Nanobody substitutions at the surface of a tail terminator protein

A phenylalanine on a β-strand lay at the centre of the site, with an aromatic pair on a helix to one side and further strands and loops around it. The target was the tail terminator of Corynebacterium lizhenjunii, or possibly one domain of it, and the binder was a 124-residue nanobody. All structures and binding outcomes described here were computed, and none came from an experiment.

Target sequence: MITAIEIVQAGLDGLVHVPVTHHVPRVRPERFVRVDQGPPREITPVADQALVIIQVYAPDDAAGEEWAIETSGLIHGALAHRWFEMGERVFGWEVSQGPHPFPDPDVPDCVRWQLSGTLLFSPTSAG

Starting nanobody sequence: QVQLQESGGGLVQAGGSLRLSCAASGRTSSIQVSGWFRQAPGKEREFVAAIIYIQDKTYDADSVKGRFAISRDNAKNTVYLQMNSLKPEDTAVYYCAASSNPFELFRQSPSAYWGQGTQVTVSS

Folding the sequences together gives this model.
Amino acid sequence: MITAIEIVQAGLDGLVHVPVTHHVPRVRPERFVRVDQGPPREITPVADQALVIIQVYAPDDAAGEEWAIETSGLIHGALAHRWFEMGERVFGWEVSQGPHPFPDPDVPDCVRWQLSGTLLFSPTSAG
Amino acid sequence: QVQLQESGGGLVQAGGSLRLSCAASGRTSSIQVSGWFRQAPGKEREFVAAIIYIQDKTYDADSVKGRFAISRDNAKNTVYLQMNSLKPEDTAVYYCAASSNPFELFRQSPSAYWGQGTQVTVSS
């Protein structure tokens, strides 16, 4: 069984050139993408859905914020319009919130941009 | 603005075959996913098979895997369900559905386009 986080990490791996993690790393890169999810719900025997939250971290300066805006927009566009390129297990993406600034109080020296949506996916092998 | 019409149902003996058709008319160019669902008496409607157009990938419920196959003829705006090795437990009304939104299809949303259903009865 594969998680929504793992599916989105794999789909983003060729799209962004920074680490894509599911937690804030202990040794934090200057720039990285975090993927988190809500509880999955079985829709059919072959399809689950789950809320996915994607957070883009960069240094708190003008270049970092410009990069975070651009990168979160790139991810948003790929999911909203080209979800079918994210992998064979991805059946759809339903936007919840588009890219927006969402500071992390635990990481005050970074800007963070967030986006979210519901992933429709196969948690098992494609049939 | 899309209408779906199922055909091909009927009475068949166990072990037999049927092919269901779902012809789409109207503004069909926006359809991105189609599927088949079935409802037996006293049961909830259940997923049978789906095809996601842009991936050209099909997905089947475990109960029908290896026996049923969904396919599409894009030129005819028609989706088929080939049903082989039919069993009495396959007896149900079969509905086709289509949507521009895979979520609508898999959630069985009333906002998807639905046919009126075709009866399949498998005698033992």

Residues are numbered sequentially along each chain, without an antibody numbering scheme. In the starting model, the target's central Phe91 was touched by both CDR2 and CDR3 of the nanobody. CDR2 also reached the target's helical Phe84 and its loop around Glu88, while CDR3 lay against the strands carrying Glu94 and Leu120. The nanobody's framework residue Phe47 rested on target residues Thr44, Pro45 and Val46. Each variant carried one substitution and was compared with the template, meaning the best design up to that point.

1. The first variant carried p.Pro102Ile in CDR3, where the proline had packed against the target's Trp83 and Phe91. Predicted affinity fell. Isoleucine kept the contact with Trp83 but lost Phe91. Elsewhere, the nanobody's Gln55 and Tyr59 lost hydrogen bonds to the target backbone, and its Phe47 left the target's Pro45. The bulkier side chain probably fitted poorly here and shifted neighbouring parts of the interface.

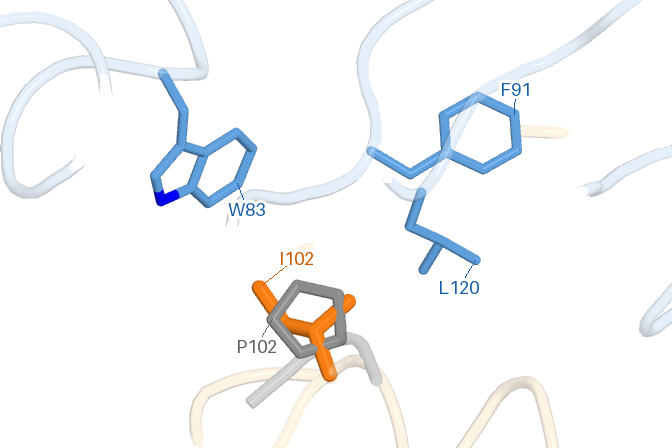
The p.Pro102Ile substitution near target residues Trp83, Phe91 and Leu120, with the old side chain in gray, the new one in orange and the target in blue. Here and below, any dashes link polar atoms that lie close in one sampled model; a bond that most other predictions lack is treated as absent in the text.

2. In CDR2, p.Tyr59Trp replaced a tyrosine that touched the target's Val46, Phe91 and Ala126 and hydrogen-bonded to the backbone of Glu88. The modelled interaction became much stronger, and this variant became the template. Tryptophan packed against the target's Phe91 and Ser122, without the bond to Glu88. Its broader ring may have covered the surface beside Phe91 more effectively, although the contacts alone did not account for so large a gain.

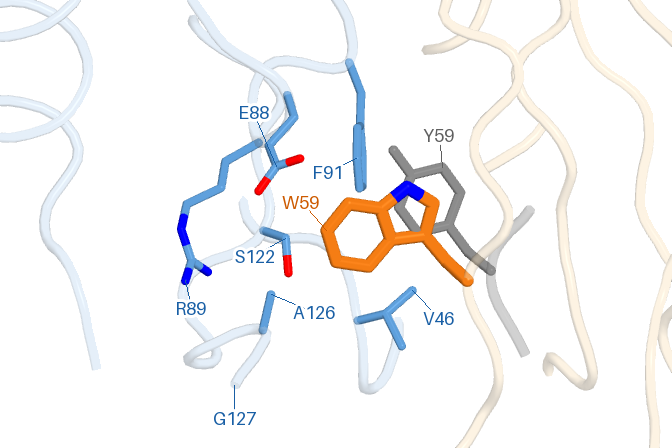
The p.Tyr59Trp substitution among target residues including Val46, Glu88, Phe91, Ser122 and Ala126.

3. Gln55, also in CDR2, lay against the target's Phe84 and hydrogen-bonded to the backbone at Phe84, Gly87 and Val90. The substitution p.Gln55Arg was predicted to be very harmful. Arginine made only glancing contact with the target's Phe84 and Glu85, and the hydrogen bonds disappeared. A positive charge might seem suited to a region with nearby glutamates, but the long side chain apparently could not settle where the helix gives way to a loop.

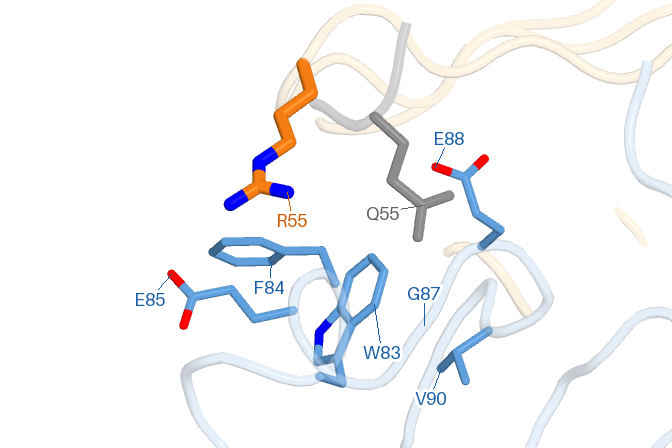
The p.Gln55Arg substitution beside target residues Trp83, Phe84, Glu85, Gly87, Glu88 and Val90.

4. The substitution p.Phe106Tyr added a hydroxyl to a CDR3 ring that packed on the target's Thr44, Ala47, Phe91 and Leu120. The modelled interface deteriorated sharply. Tyrosine retained Phe91 and Leu120 but lost Thr44 and Ala47, and the nanobody's Gln55 lost its bond to the target's Gly87. A hydroxyl needs both room and a polar partner, and this largely nonpolar patch probably accommodated it badly.

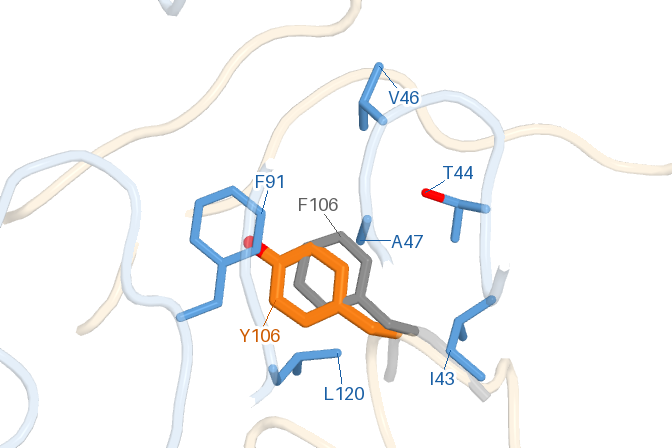
The p.Phe106Tyr substitution with target residues Ile43, Thr44, Val46, Ala47, Phe91 and Leu120.

5. Phe103 of CDR3 lay across the target's strands, touching Gly92, Trp93, Glu94, Thr118 and Leu120. With p.Phe103Tyr, predicted affinity fell steeply. The modelling gave no reliable placement for this variant, so its contacts could not be interpreted. One possibility was that the phenylalanine fitted too closely to leave space for an added hydroxyl.

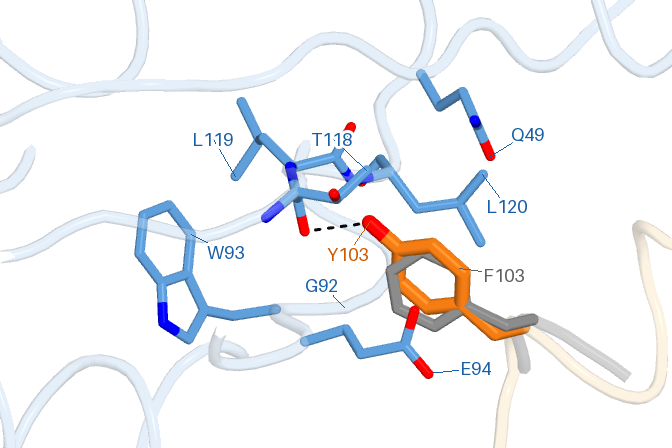
The p.Phe103Tyr substitution with target residues Gln49, Gly92, Trp93, Glu94, Thr118, Leu119 and Leu120.

6. The next variant, p.Lys57Tyr, altered a CDR2 lysine that formed a salt bridge with the target's Glu88. It was predicted to impair binding severely. The position of the bound nanobody was again uncertain. Tyrosine could not supply the positive charge that complemented Glu88, but the loss of charge could not be separated from the effect of introducing a rigid ring.

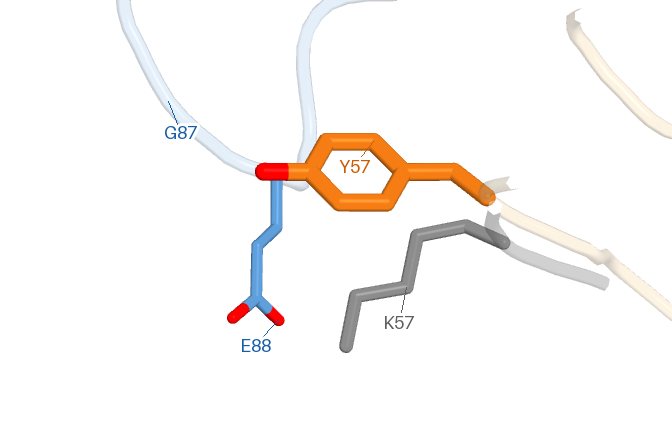
The p.Lys57Tyr substitution near the target's Gly87 and Glu88.

7. Pro102, still packed against the target's Trp83 and Phe91, was next changed by p.Pro102Thr. This was predicted to be helpful, and the new template carried both Trp59 and Thr102. Threonine gave up Trp83 but stayed against Phe91 and formed a hydrogen bond to its backbone. Isoleucine, which is also β-branched, had been larger and had no hydroxyl. The comparison suggested that the position suited a compact residue able to pair with the exposed strand backbone.

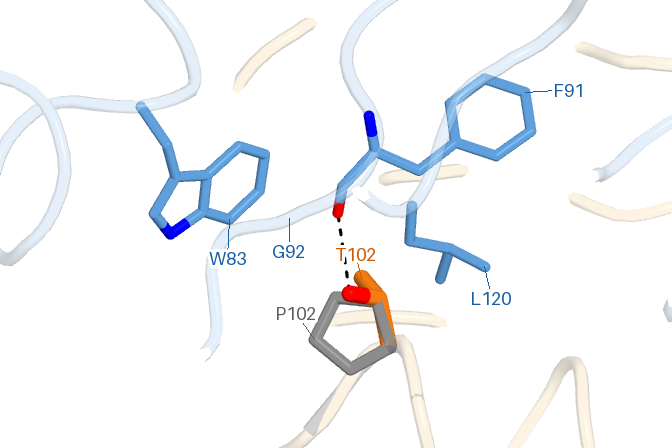
The p.Pro102Thr substitution beside target residues Trp83, Phe91, Gly92 and Leu120.

8. The substitution p.Phe106Tyr was tried on this template, in which the phenylalanine touched the target's Ala47, Phe91 and Leu120. The modelled interaction was much weaker. Tyrosine kept those contacts this time, but others rearranged. The nanobody's Lys57 exchanged its salt bridge with Glu88 for bonds to the target backbone at Gly87 and Val90, and its Gln55 lost the bond to Val90. Nanobody Phe47 also left the target's Pro45, while Phe103 gained Leu119. On both templates, the hydroxyl seemed to disturb the seating of the nanobody beyond its own patch.

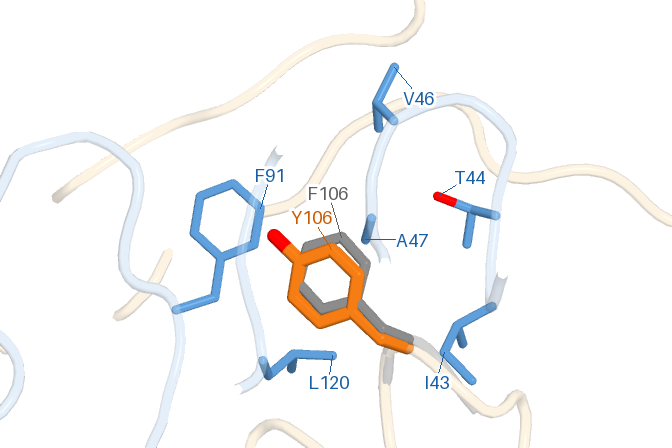
The p.Phe106Tyr substitution on the Thr102 template, with target residues Ile43, Thr44, Val46, Ala47, Phe91 and Leu120.

9. Thr58 of CDR2 made a backbone-to-backbone hydrogen bond with Gly127, the last residue of the target sequence. Removing its methyl group through p.Thr58Ser was predicted to be harmless but brought no clear gain, so the template was kept. Serine had no persistent contact with the target. The bond to the chain end, which is often a mobile region, probably contributed little.

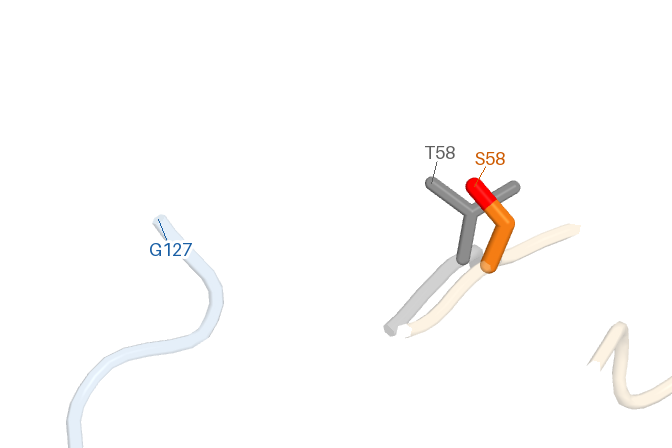
The p.Thr58Ser substitution near the target's Gly127.

10. The substitution p.Phe103Tyr was also repeated on the Thr102 template, where the ring still covered the target's Gly92, Trp93, Glu94, Thr118 and Leu120. It was predicted to be strongly harmful. This time a placement was obtained, with tyrosine packing on the same residues and making hydrogen bonds to their backbone. Those extra bonds did not explain the result. Backbone groups in a sheet are usually already paired, so pressing a hydroxyl against them may have cost more in lost hydration and crowding than it returned.

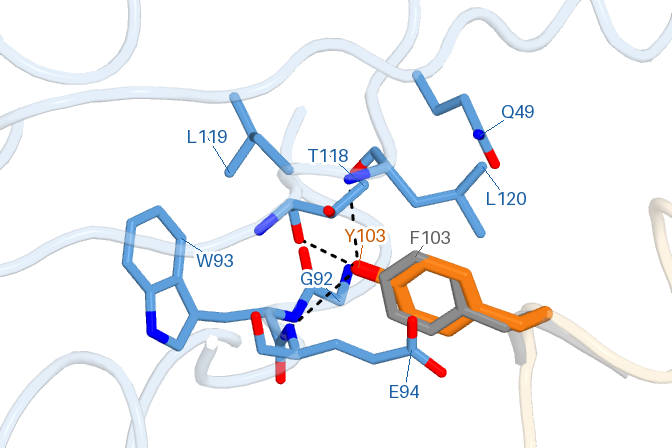
The p.Phe103Tyr substitution on the Thr102 template, with target residues including Gly92, Trp93, Glu94, Thr118 and Leu120.

11. In CDR2, p.Ile52Leu moved the branch point of a side chain that packed on the target's Phe91. Predicted affinity dropped markedly. Leucine touched the target's Trp83 instead. As in variant 8, the nanobody's Lys57 traded its salt bridge for backbone bonds to Gly87 and Val90, its Gln55 lost Val90, and its Phe47 lost Pro45. Since the two isomers are similar in size and hydrophobicity, the shape presented to Phe91 was the likely difference.

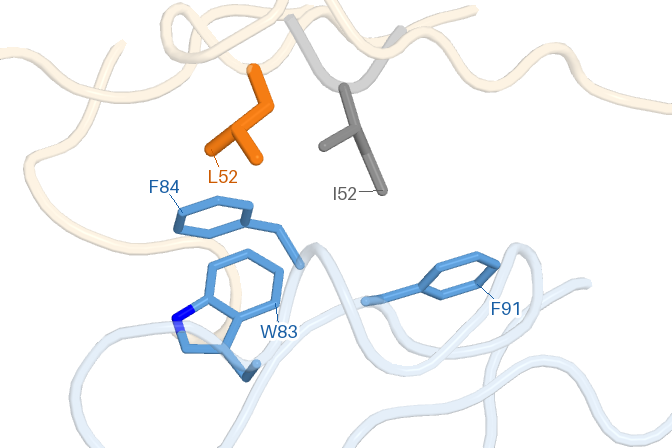
The p.Ile52Leu substitution with target residues Trp83, Phe84 and Phe91.

12. The substitution p.Phe103Ile put an aliphatic side chain in place of the ring spanning the target's Gly92, Trp93, Glu94, Thr118 and Leu120. The modelled interface deteriorated greatly. Isoleucine no longer reached Thr118, and the neighbouring nanobody residue Thr102 shifted its packing from the target's Phe91 to Trp83. Glycine leaves a flat space on a strand, which a ring can cover better than a short branched chain. Together with the tyrosine variants, this suggested a need for a side chain both flat and nonpolar.

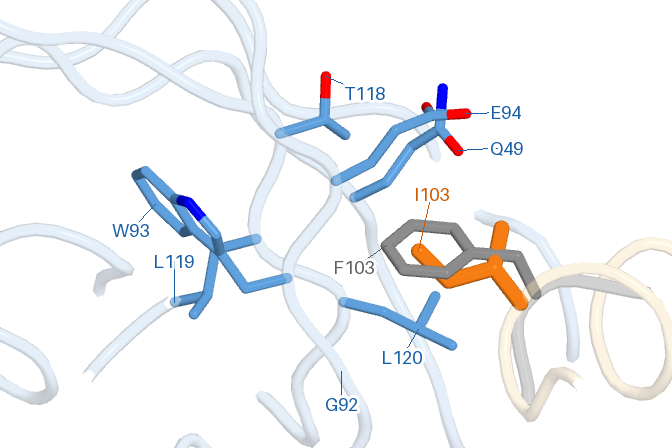
The p.Phe103Ile substitution with target residues including Gly92, Trp93, Glu94, Thr118 and Leu120.

13. Gln55, which touched the target's Phe84 and bonded to the backbone of Gly87 and Val90, was replaced through p.Gln55Tyr. Predicted affinity rose, and Tyr55 joined Trp59 and Thr102 in the template. Tyrosine packed against the target's Trp83, Phe84, Gly87, Glu88 and Val90, and hydrogen-bonded to the backbone at Phe84, Gly87 and Val90. Unlike arginine, it appeared to keep glutamine's polar role while adding a ring against the helix. Elsewhere, the nanobody's Trp59 left the target's Ser122, and its Arg107 was no longer close to the like-charged target residue Arg41, which may also have helped.

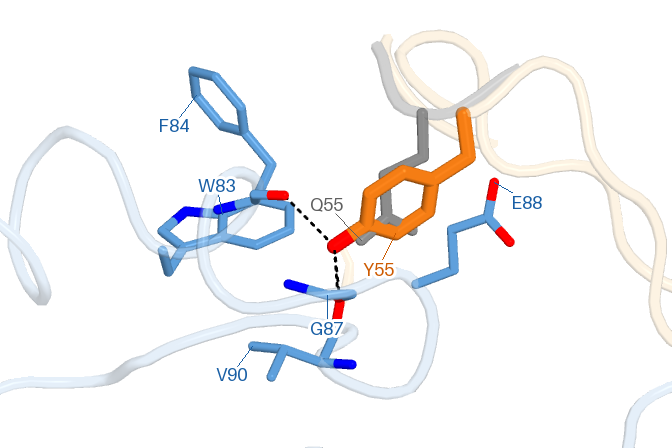
The p.Gln55Tyr substitution among target residues Trp83, Phe84, Gly87, Glu88 and Val90.

14. The substitution p.Tyr55His placed a smaller polar ring at the same position, where tyrosine had packed and hydrogen-bonded along the target from Trp83 to Val90. It was predicted to impair binding greatly. Histidine only grazed the target's Phe84 and made none of the backbone bonds, while the nanobody's Trp59 moved from Val46 to Ser122 on the target. Aromatic character alone seemed insufficient. Glutamine and tyrosine could each bring a polar group to the loop backbone, whereas histidine probably lacked the reach or angle.

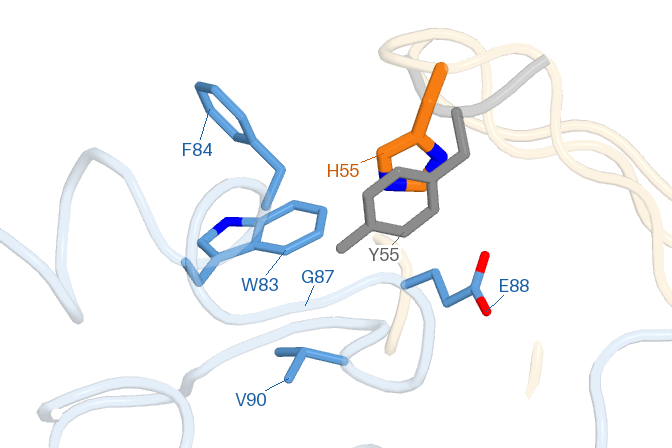
The p.Tyr55His substitution with target residues Trp83, Phe84, Gly87, Glu88 and Val90.

15. In this template, Thr58 of CDR2 only brushed the target's Ala126. After p.Thr58Gln, predicted affinity was essentially unchanged, and the template was retained. Glutamine made similarly faint contact with the target's Gly127. With both a smaller and a larger polar residue tolerated, this side chain appeared to lie outside the working part of the interface.

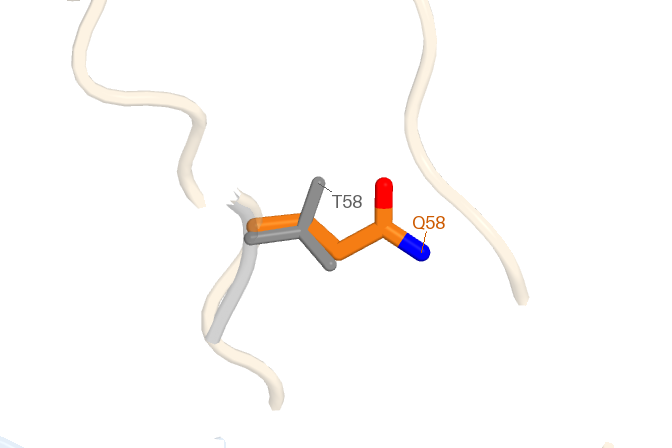
The p.Thr58Gln substitution, with no target residue near enough to be drawn.

The best design overall was variant 13, which combined p.Gln55Tyr, p.Tyr59Trp and p.Pro102Thr. It was predicted to bind far better than the starting nanobody, and its interface was modelled with confidence.

Final nanobody sequence: QVQLQESGGGLVQAGGSLRLSCAASGRTSSIQVSGWFRQAPGKEREFVAAIIYIYDKTWDADSVKGRFAISRDNAKNTVYLQMNSLKPEDTAVYYCAASSNTFELFRQSPSAYWGQGTQVTVSS

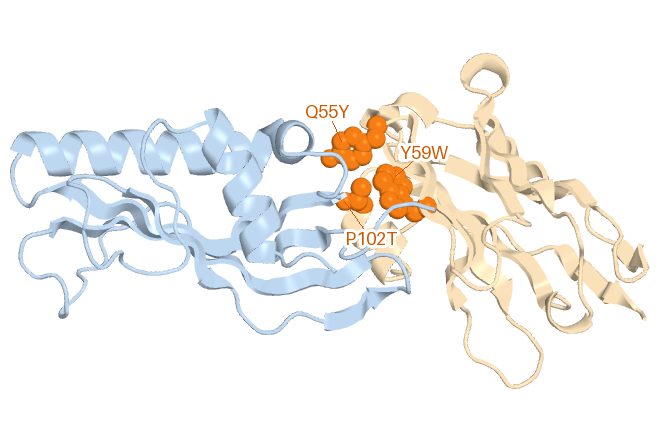
The whole final complex, with the target in pale blue, the nanobody in pale orange and the side chains that differ from the start as orange spheres.

The predictions favored a binder that closely surrounded the target's Phe91, using β-branched isoleucine at position 52, a broad tryptophan at 59, a small hydrogen-bonding threonine at 102 and phenylalanine at 106. A second phenylalanine, at binder position 103, suited the flat surface over the target's Gly92, Thr118 and Leu120. At the target's helix and loop, from Trp83 to Val90, the preferred residue was Tyr55, which supplied both a ring and backbone hydrogen bonds. Lysine was preferred to tyrosine at 57, beside the target's Glu88, although the final model showed packing there rather than a salt bridge. The binder's Phe47 and Ile54 added nonpolar contacts, its Lys65 touched the target's Gly127, and its Arg107 paired with the target's Gln49 and Glu94, but none of these was varied.

The models disfavored an added hydroxyl at binder position 103 or 106, isoleucine at 102 or 103, leucine at 52, and arginine or histidine at 55, while position 58 accepted each polar residue tried. Polar groups were predicted to help where they met accessible backbone, as at positions 55 and 102, and the target's nonpolar patches favored a close match in shape.